Student: How does a nanobody grip a site where exposed hydrophobic side chains and backbone edges lie among charged loops? The target is a DUF1541 domain-containing protein from Bacilli.

Target: MYKVGESVILQHGHMPGMEGAEATVSGVFATTAYEVSFNPTNGGEREENHRWVIHEEISESTKGAFQPGEEVTLEANHMEGMEGATAIIDDAVTTNVYMVDYQPTDGGAVVRNHKWFVEEELAQ

Starting nanobody: AVQLQASGGGFVQPGGSLRLSCAASGFTLSRYLIGWFRQAPGKEREFVSYILELLDPTYYEDSVKGRFTISRDNSKNTVYLQMNSLRAEDTATYYCAAEDIRKSDFDDFEYWGQGTQVTVSS

Backbone model:
């Protein structure tokens, strides 16, 4: 478990300059993280196996943890067209999730409080 | 809009206790991260504790873990910080803050409460 204030290296990333970036943990929570697939509400290409949204970002979250194959409505807004989309749960992991401040490897401005990573996506 | 009002600070002897309150309005926008921060004179503001609204997972900075407890009362739209076993180094202005967790990232919390002073002195 990494703690708020610890330095880590991002092992993955879809954003420019994210993979390999130096980061500082800015938040840690124990919850269920979901991999989800959905058709964006803006008509964009289907997003498959998106990692991660957390239980608290799902409309039906007053229910217990969701299982793979269940259909849910996303309240997460990590990317265009995500909020309000109907998604299928591809995987569910009860784990620590992290938000981080990271310095892009391409020299861009520090990105603050970027969500969500699981522990295996971070290294020291 | 979310409005936050922090209160409950005061003077206390080492080993004493205080309970801070952060009264929130606008929580009809569910999915907020609520945090407590503190700032001593001449120091940078530092993280104390988080709670995620809804199922209320919590997190604590190491120096306060086991002594401080963050909690929420939905009926009063209020987050509390129960501070026990207070030490001189806990002396600071304490702030609560709230941010919508659904965004991919954020630069600073959208809403901050006014500070409340906690002074721990013999």
């Amino acid at each position: 478990m990494y703690k708020v204030g610890e330095s880590v290296i991002l092992q993955h990333g879809h954003m420019p300059g994210m993979e390999g970036a130096e980061a500082t943990v800015s938040g840690v929570f124990a919850t269920t993280a979901y991999e989800v697939s959905f058709n964006p509400t803006n008509g964009g290409e289907r997003e498959e196996n998106h990692r991660w949204v957390i239980h608290e970002e799902i409309s039906e979250s007053t229910k217990g943890a969701f299982q793979p194959g269940e259909e849910v409505t996303l309240e997460a807004n990590h990317m265009e067209g995500m909020e309000g989309a109907t998604a299928i749960i591809d995987d569910a992991v009860t784990t620590n999730v992290y938000m981080v401040d990271y310095q892009p490897t391409d020299g861009g401005a520090v990105v603050r409080n970027h969500k969500w990573f699981v522990e295996e996506e971070l290294a020291q | 809009a979310v409005q936050l009002q922090a209160s409950g600070g005061g003077f206390v002897q080492p080993g004493g206790s205080l309970r801070l309150s952060c009264a929130a309005s606008g929580f009809t926008l569910s999915r907020y991260l609520i945090g407590w921060f503190r700032q001593a004179p001449g120091k940078e503001r530092e993280f104390v504790s988080y709670i995620l609204e809804l199922l209320d997972p919590t997190y604590y900075e190491d120096s306060v873990k086991g002594r401080f407890t963050i909690s929420r009362d939905n009926s009063k739209n209020t987050v509390y910080l129960q501070m026990n076993s207070l030490r001189a180094e806990d002396t600071a202005t304490y702030y609560c803050a709230a941010e919508d967790i659904r965004k991919s990232d954020f630069d600073d919390f959208e809403y901050w409460g006014q500070g409340t002073q906690v002074t721990v002195s013999s």

Tutor: It must cover greasy surface while giving polar groups partners. Every structure and outcome here is computed, not measured. Numbering runs sequentially along each chain.

Student: The first round makes P57→Y in CDR2, with D100→S and D107→N in CDR3. The originals only graze the target. Would this variant beat the start?

Tutor: Probably not; it should fall far short. No reliable pose emerges to explain why.

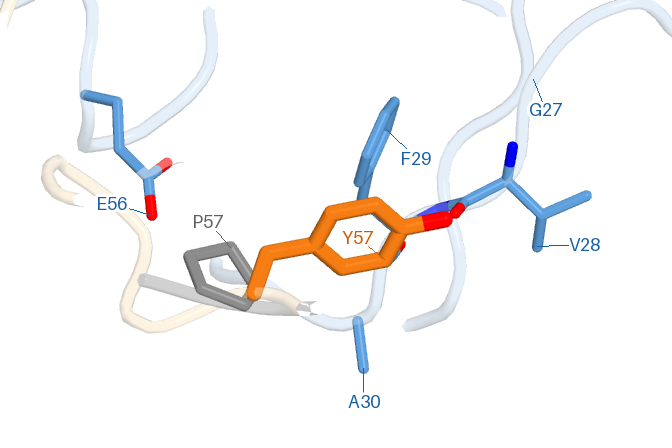
P57→Y overlaid on the starting pose near target F29, A30 and E56, with the old side chain gray, the new orange and the target blue. Each close-up shows one of several predicted models, with close polar atoms joined by dashes; a bond that most other predictions lack is treated as absent in the text.

Student: Is P57→N an improvement? Proline brushes target F29, A30 and E56.

Tutor: Yes, a predicted improvement, so it becomes the parent sequence for further changes. Asparagine rests against F29 and hydrogen-bonds to E56 and A30's backbone, probably supplying polar groups that proline lacks.

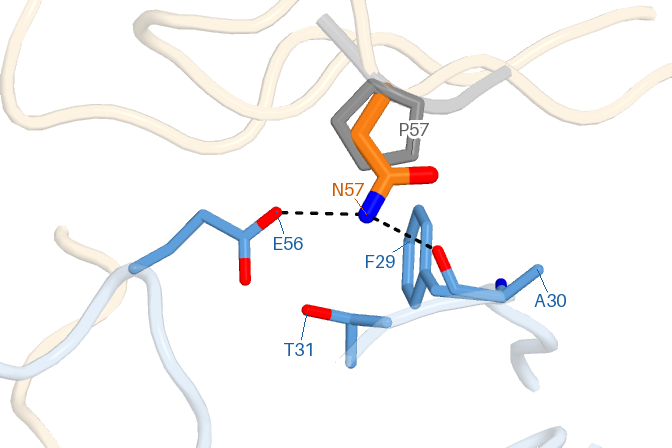
P57→N beside target F29, A30 and E56.

Student: Are R31→K, N57→I and D105→N worth pursuing? R31, in CDR1, salt-bridges target E75, N57 makes those bonds, and D105 touches target V111 and H114.

Tutor: No, predicted binding is much worse. Without a dependable pose, blame stays unassigned.

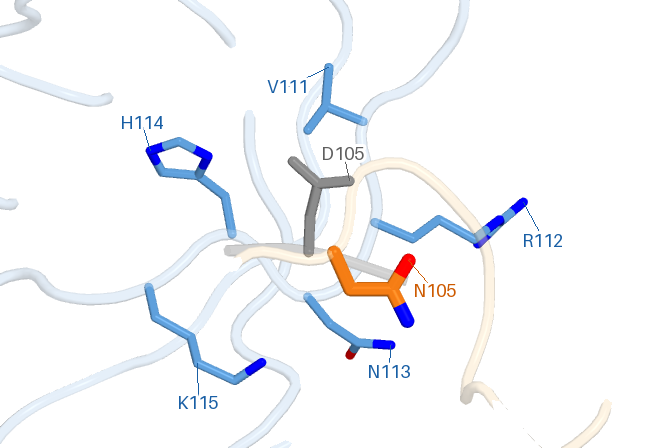
D105→N near target V111 and H114.

Student: Do R31→G, Y59→R and R102→E damage the interface? The original arginines pair with target E75 and E83; Y59 covers target M1, V4 and V28.

Tutor: Yes, binding likely suffers badly. The pose is uncertain, but losing two salt bridges may contribute.

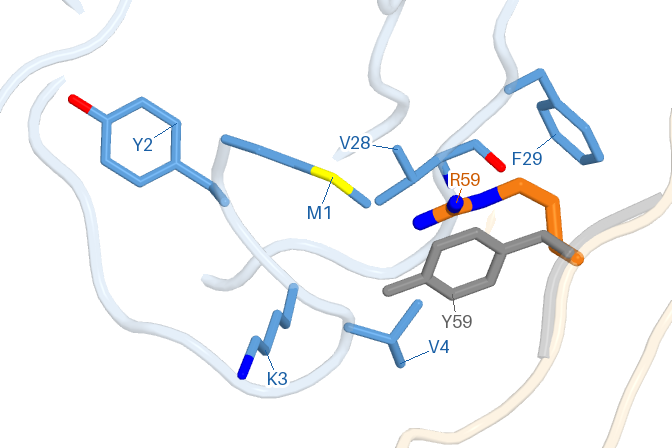
Y59→R overlaid on the parent pose near target M1, V4 and V28.

Student: Are E99→L, D105→L and D107→S bad news? In CDR3, E99 has no steady partner, D105 hydrogen-bonds target H114, and D107 skims target R112 and N113.

Tutor: No, good news: predicted binding rises, and all three stay. L99 meets target M99 and N113. L105 lies against target H78 and H114 and pairs backbones with K115, while S107's backbone bonds to R112 and N113. Shedding carboxylates, which are costly to bury, may let the loop settle closer, though no change is isolated.

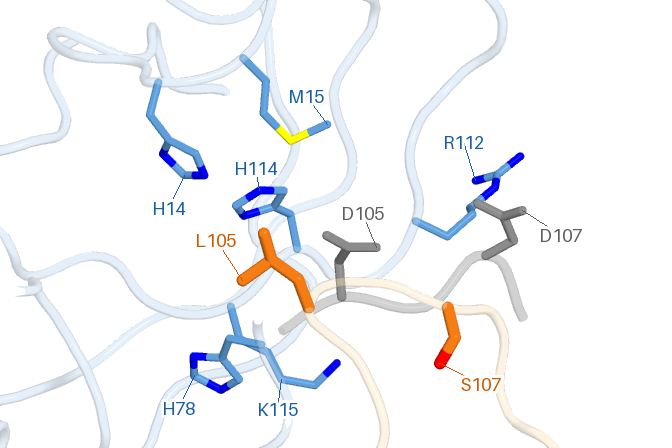
D105→L and D107→S near target H78, R112 and H114, with the old binder overlaid on the new pose.

Student: N57→I, L105→N and S107→D replace residues bonded to target E56, K115 and R112, respectively. Would that beat the parent sequence?

Tutor: Probably not; it should trail far behind. No trustworthy pose shows which change matters.

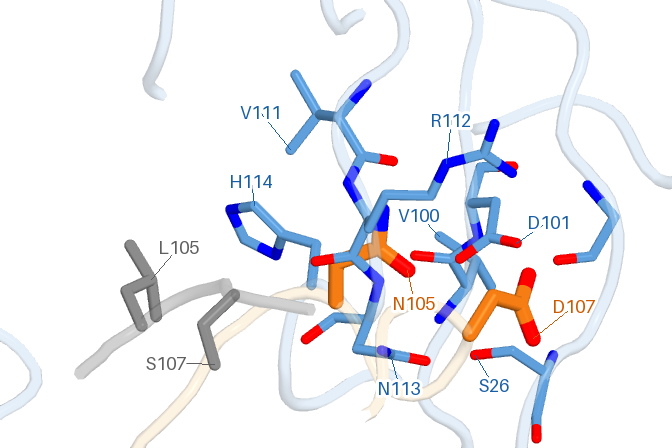
L105→N and S107→D overlaid on the parent pose near target R112, N113 and H114.

Student: Is I101→L an improvement? Isoleucine sits among target I54, E57, K115 and W116.

Tutor: No, a large predicted step backward. Leucine keeps only W116. These side chains are isomers, so shape probably matters beyond greasiness.

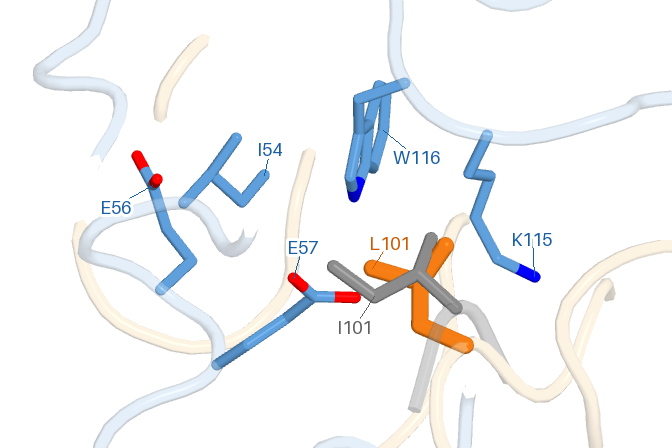
I101→L among target I54, E57, K115 and W116.

Student: Are Y59→F, S107→T and F109→Y worth pursuing? Y59 bonds to target V4's backbone, S107 holds target R112 and N113, and F109 grazes target M99 and N113.

Tutor: No, expect much weaker binding. T107 keeps its backbone bonds and Y109 stays peripheral. F59 touches target K3 and V4 but lacks the bonding hydroxyl, a plausible contributor.

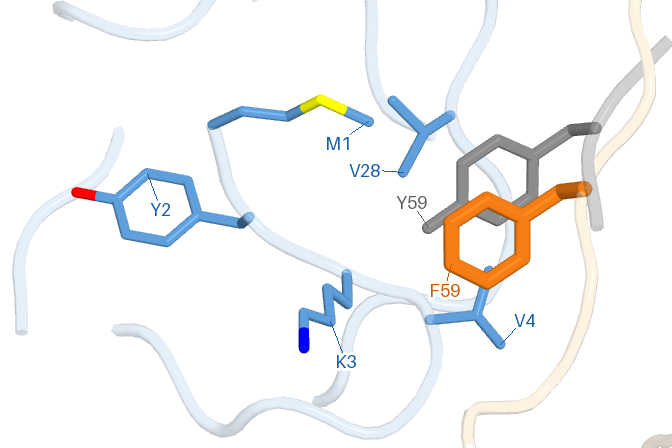
Y59→F near target K3, V4 and V28.

Student: Does K103→D damage the interface? This CDR3 lysine only brushes target N77.

Tutor: Yes, binding likely suffers. Aspartate brushes N77 too. Binder E53 loses target E56, but the contacts offer no clear explanation.

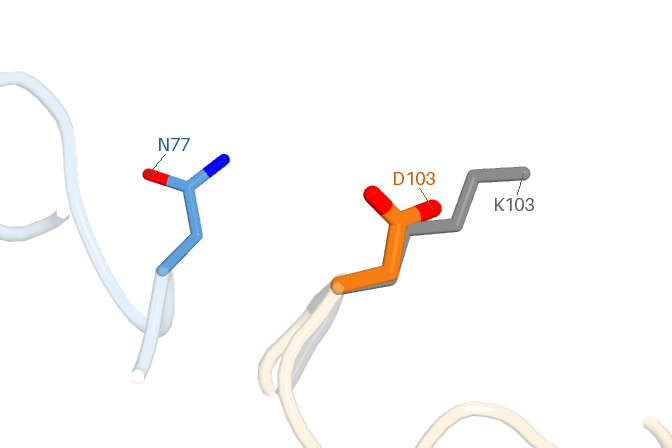
K103→D beside target N77.

Student: Are R31→K, F106→Y and F109→Y bad news? R31 pairs with target E75, F106 contacts target M15, V111 and H114, and F109 is peripheral.

Tutor: No, modelled binding rises, making this the parent sequence. K31 keeps the salt bridge, Y106 keeps V111 and H114, and Y109 grazes target N113. Binder K103 gains a backbone bond to target N77, and binder Y50 switches its bond from target S26 to V28. Those adjustments may help, but no single change earns the credit.

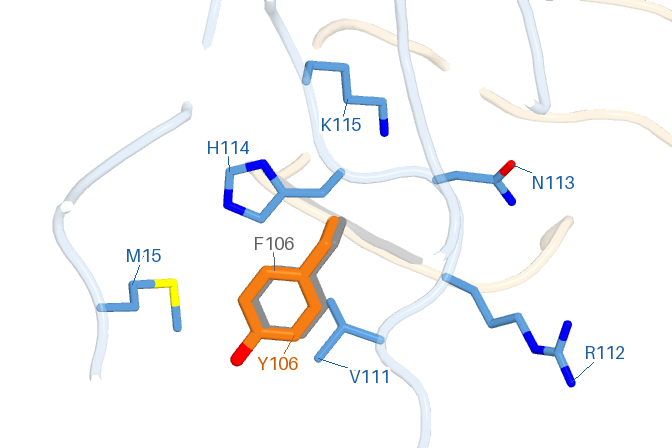
F106→Y near target M15, V111 and H114.

Student: Would Y59→W, I101→F and Y109→R beat that? Y59 holds target V4 and V28, I101 now touches just target W116, and Y109 skims N113.

Tutor: Probably not; it should fall far short. The pose shifts: W59 moves to target F29, F101 reaches target I54, E57 and W116, and R109 finds no steady partner. The bulkier rings may displace the binder.

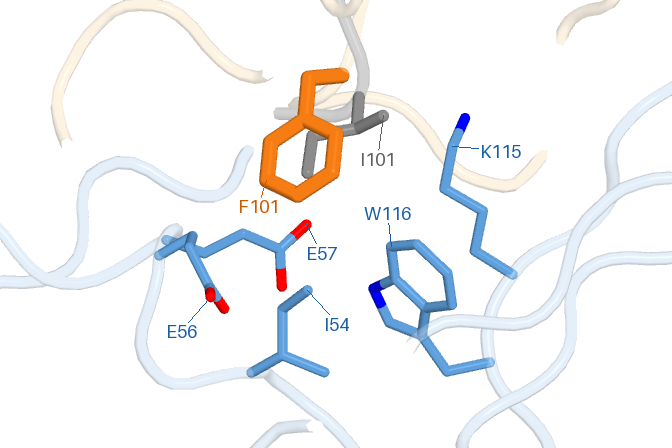
I101→F among target I54, E57 and W116.

Student: Is Y59→H alone an improvement? Tyrosine covers target V4 and V28 and bonds to V4's backbone.

Tutor: No, a predicted step backward. Histidine hardly reaches V4, and is probably too short to provide both packing and bond.

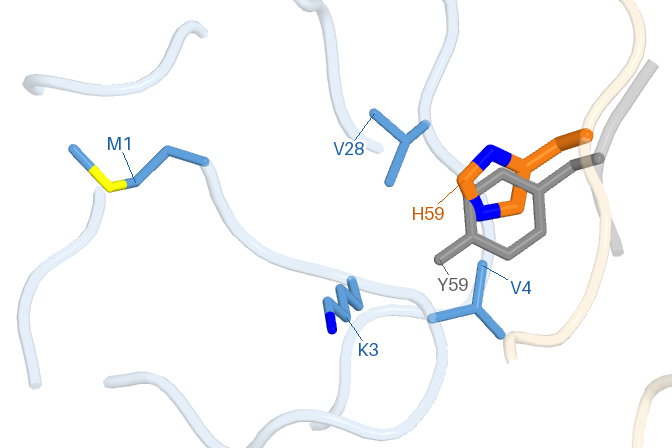
Y59→H near target V4 and V28.

Student: Are Y50→F, L99→F and Y106→N worth pursuing? Y50 covers target V4, G27 and F29 and bonds to V28's backbone. L99 meets target M99 and N113; Y106 meets target V111 and H114.

Tutor: No, computed binding is far worse. F50 retains only F29, while F99 and N106 lose steady contact. Several losses probably add up.

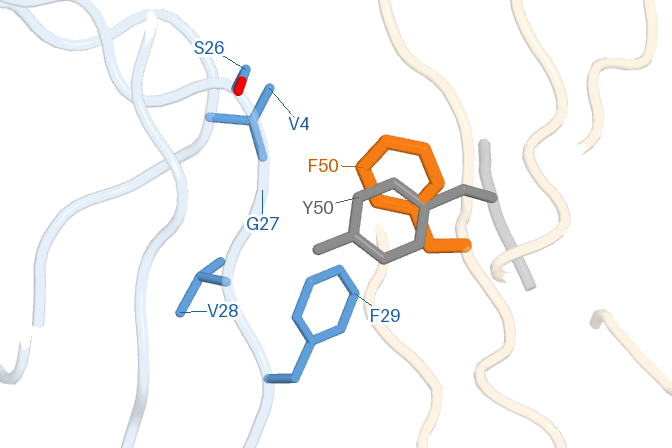
Y50→F near target G27, V28 and F29.

Student: Do L33→M, E53→D and L105→K damage the interface? L33 touches target F29, E53 grazes target E56, and L105 lies against target H78 and H114.

Tutor: Yes, binding likely suffers greatly. Yet M33 adds target M99, D53 presses on E56, and K105 adds a bond to target K115's backbone. Binder K31 loses its salt bridge, and placing lysine beside K115 may be electrostatically costly.

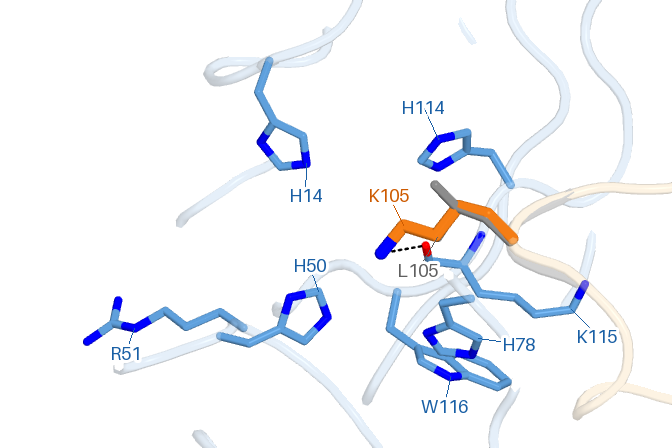
L105→K near target H78, H114 and K115.

Student: Is Y50→W bad news? That CDR2 tyrosine lies over target G27 and bonds to V28's backbone.

Tutor: Yes, predicted binding drops sharply. Tryptophan spreads across target V4 and S26 through F29 but loses the bond. Wider coverage apparently cannot replace tyrosine's fit.

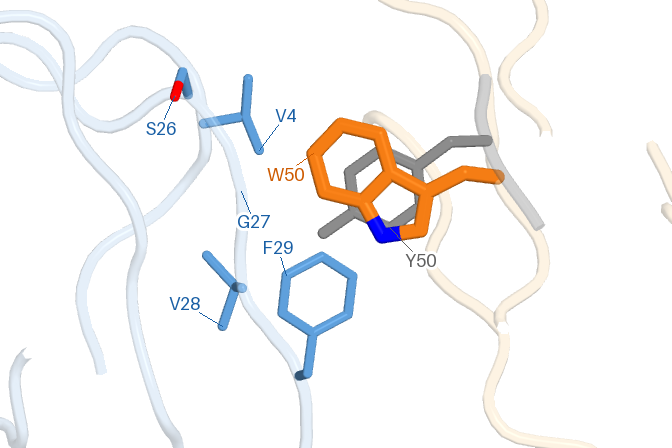
Y50→W near target V4, S26, V28 and F29.

Student: Would K31→D, L52→M and D108→E beat the parent sequence? The originals contact target E75, F29 and R112, respectively.

Tutor: Probably not; it should do far worse. M52 and E108 keep their partners, but D31 loses E75, plausibly through repulsion, and binder N57 loses its bond to target E56.

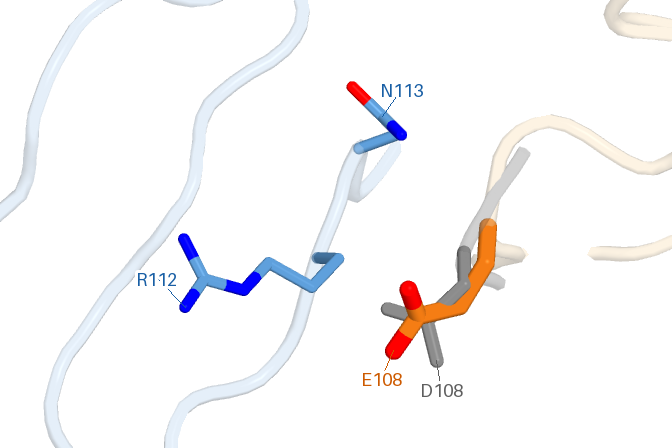
D108→E beside target R112 and N113.

Student: Which design comes out best?

Tutor: The one from round ten, predicted to bind far better than the start. It carries R31→K, P57→N, E99→L, D105→L, F106→Y, D107→S and F109→Y.

Final nanobody: AVQLQASGGGFVQPGGSLRLSCAASGFTLSKYLIGWFRQAPGKEREFVSYILELLDNTYYEDSVKGRFTISRDNSKNTVYLQMNSLRAEDTATYYCAALDIRKSLYSDYEYWGQGTQVTVSS

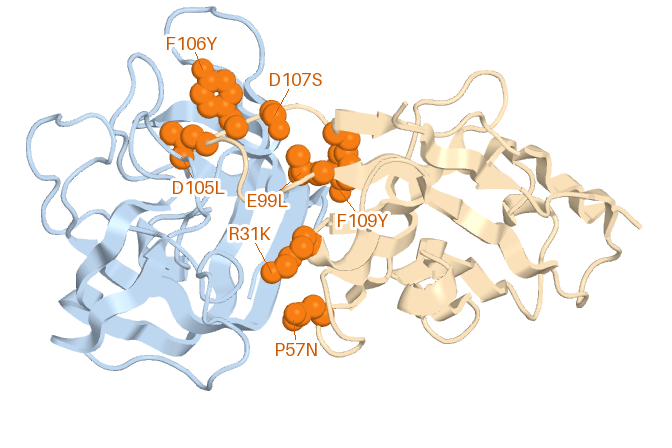
The final complex, with the target pale blue, the binder pale orange and side chains that differ from the start as orange spheres.

Student: So what does this target want?

Tutor: The predictions favor tyrosines at binder 50 and 59, packing around target V4 while bonding to exposed backbone. Binder L33 and L52 cover target F29, asparagine at 57 bonds to target E56, and positive residues at 31 and 102 meet target E75.

In CDR3, they favor isoleucine at 101 and, on evidence from grouped changes, leucines at 99 and 105, an aromatic at 106 and serine at 107, with the loop's backbone bonded to target N77, R112 and K115.

They discourage acids at 31 and 103, restoring the acidic trio at 99, 105 and 107, and swapping either key tyrosine for another ring, even one that touches more of the target.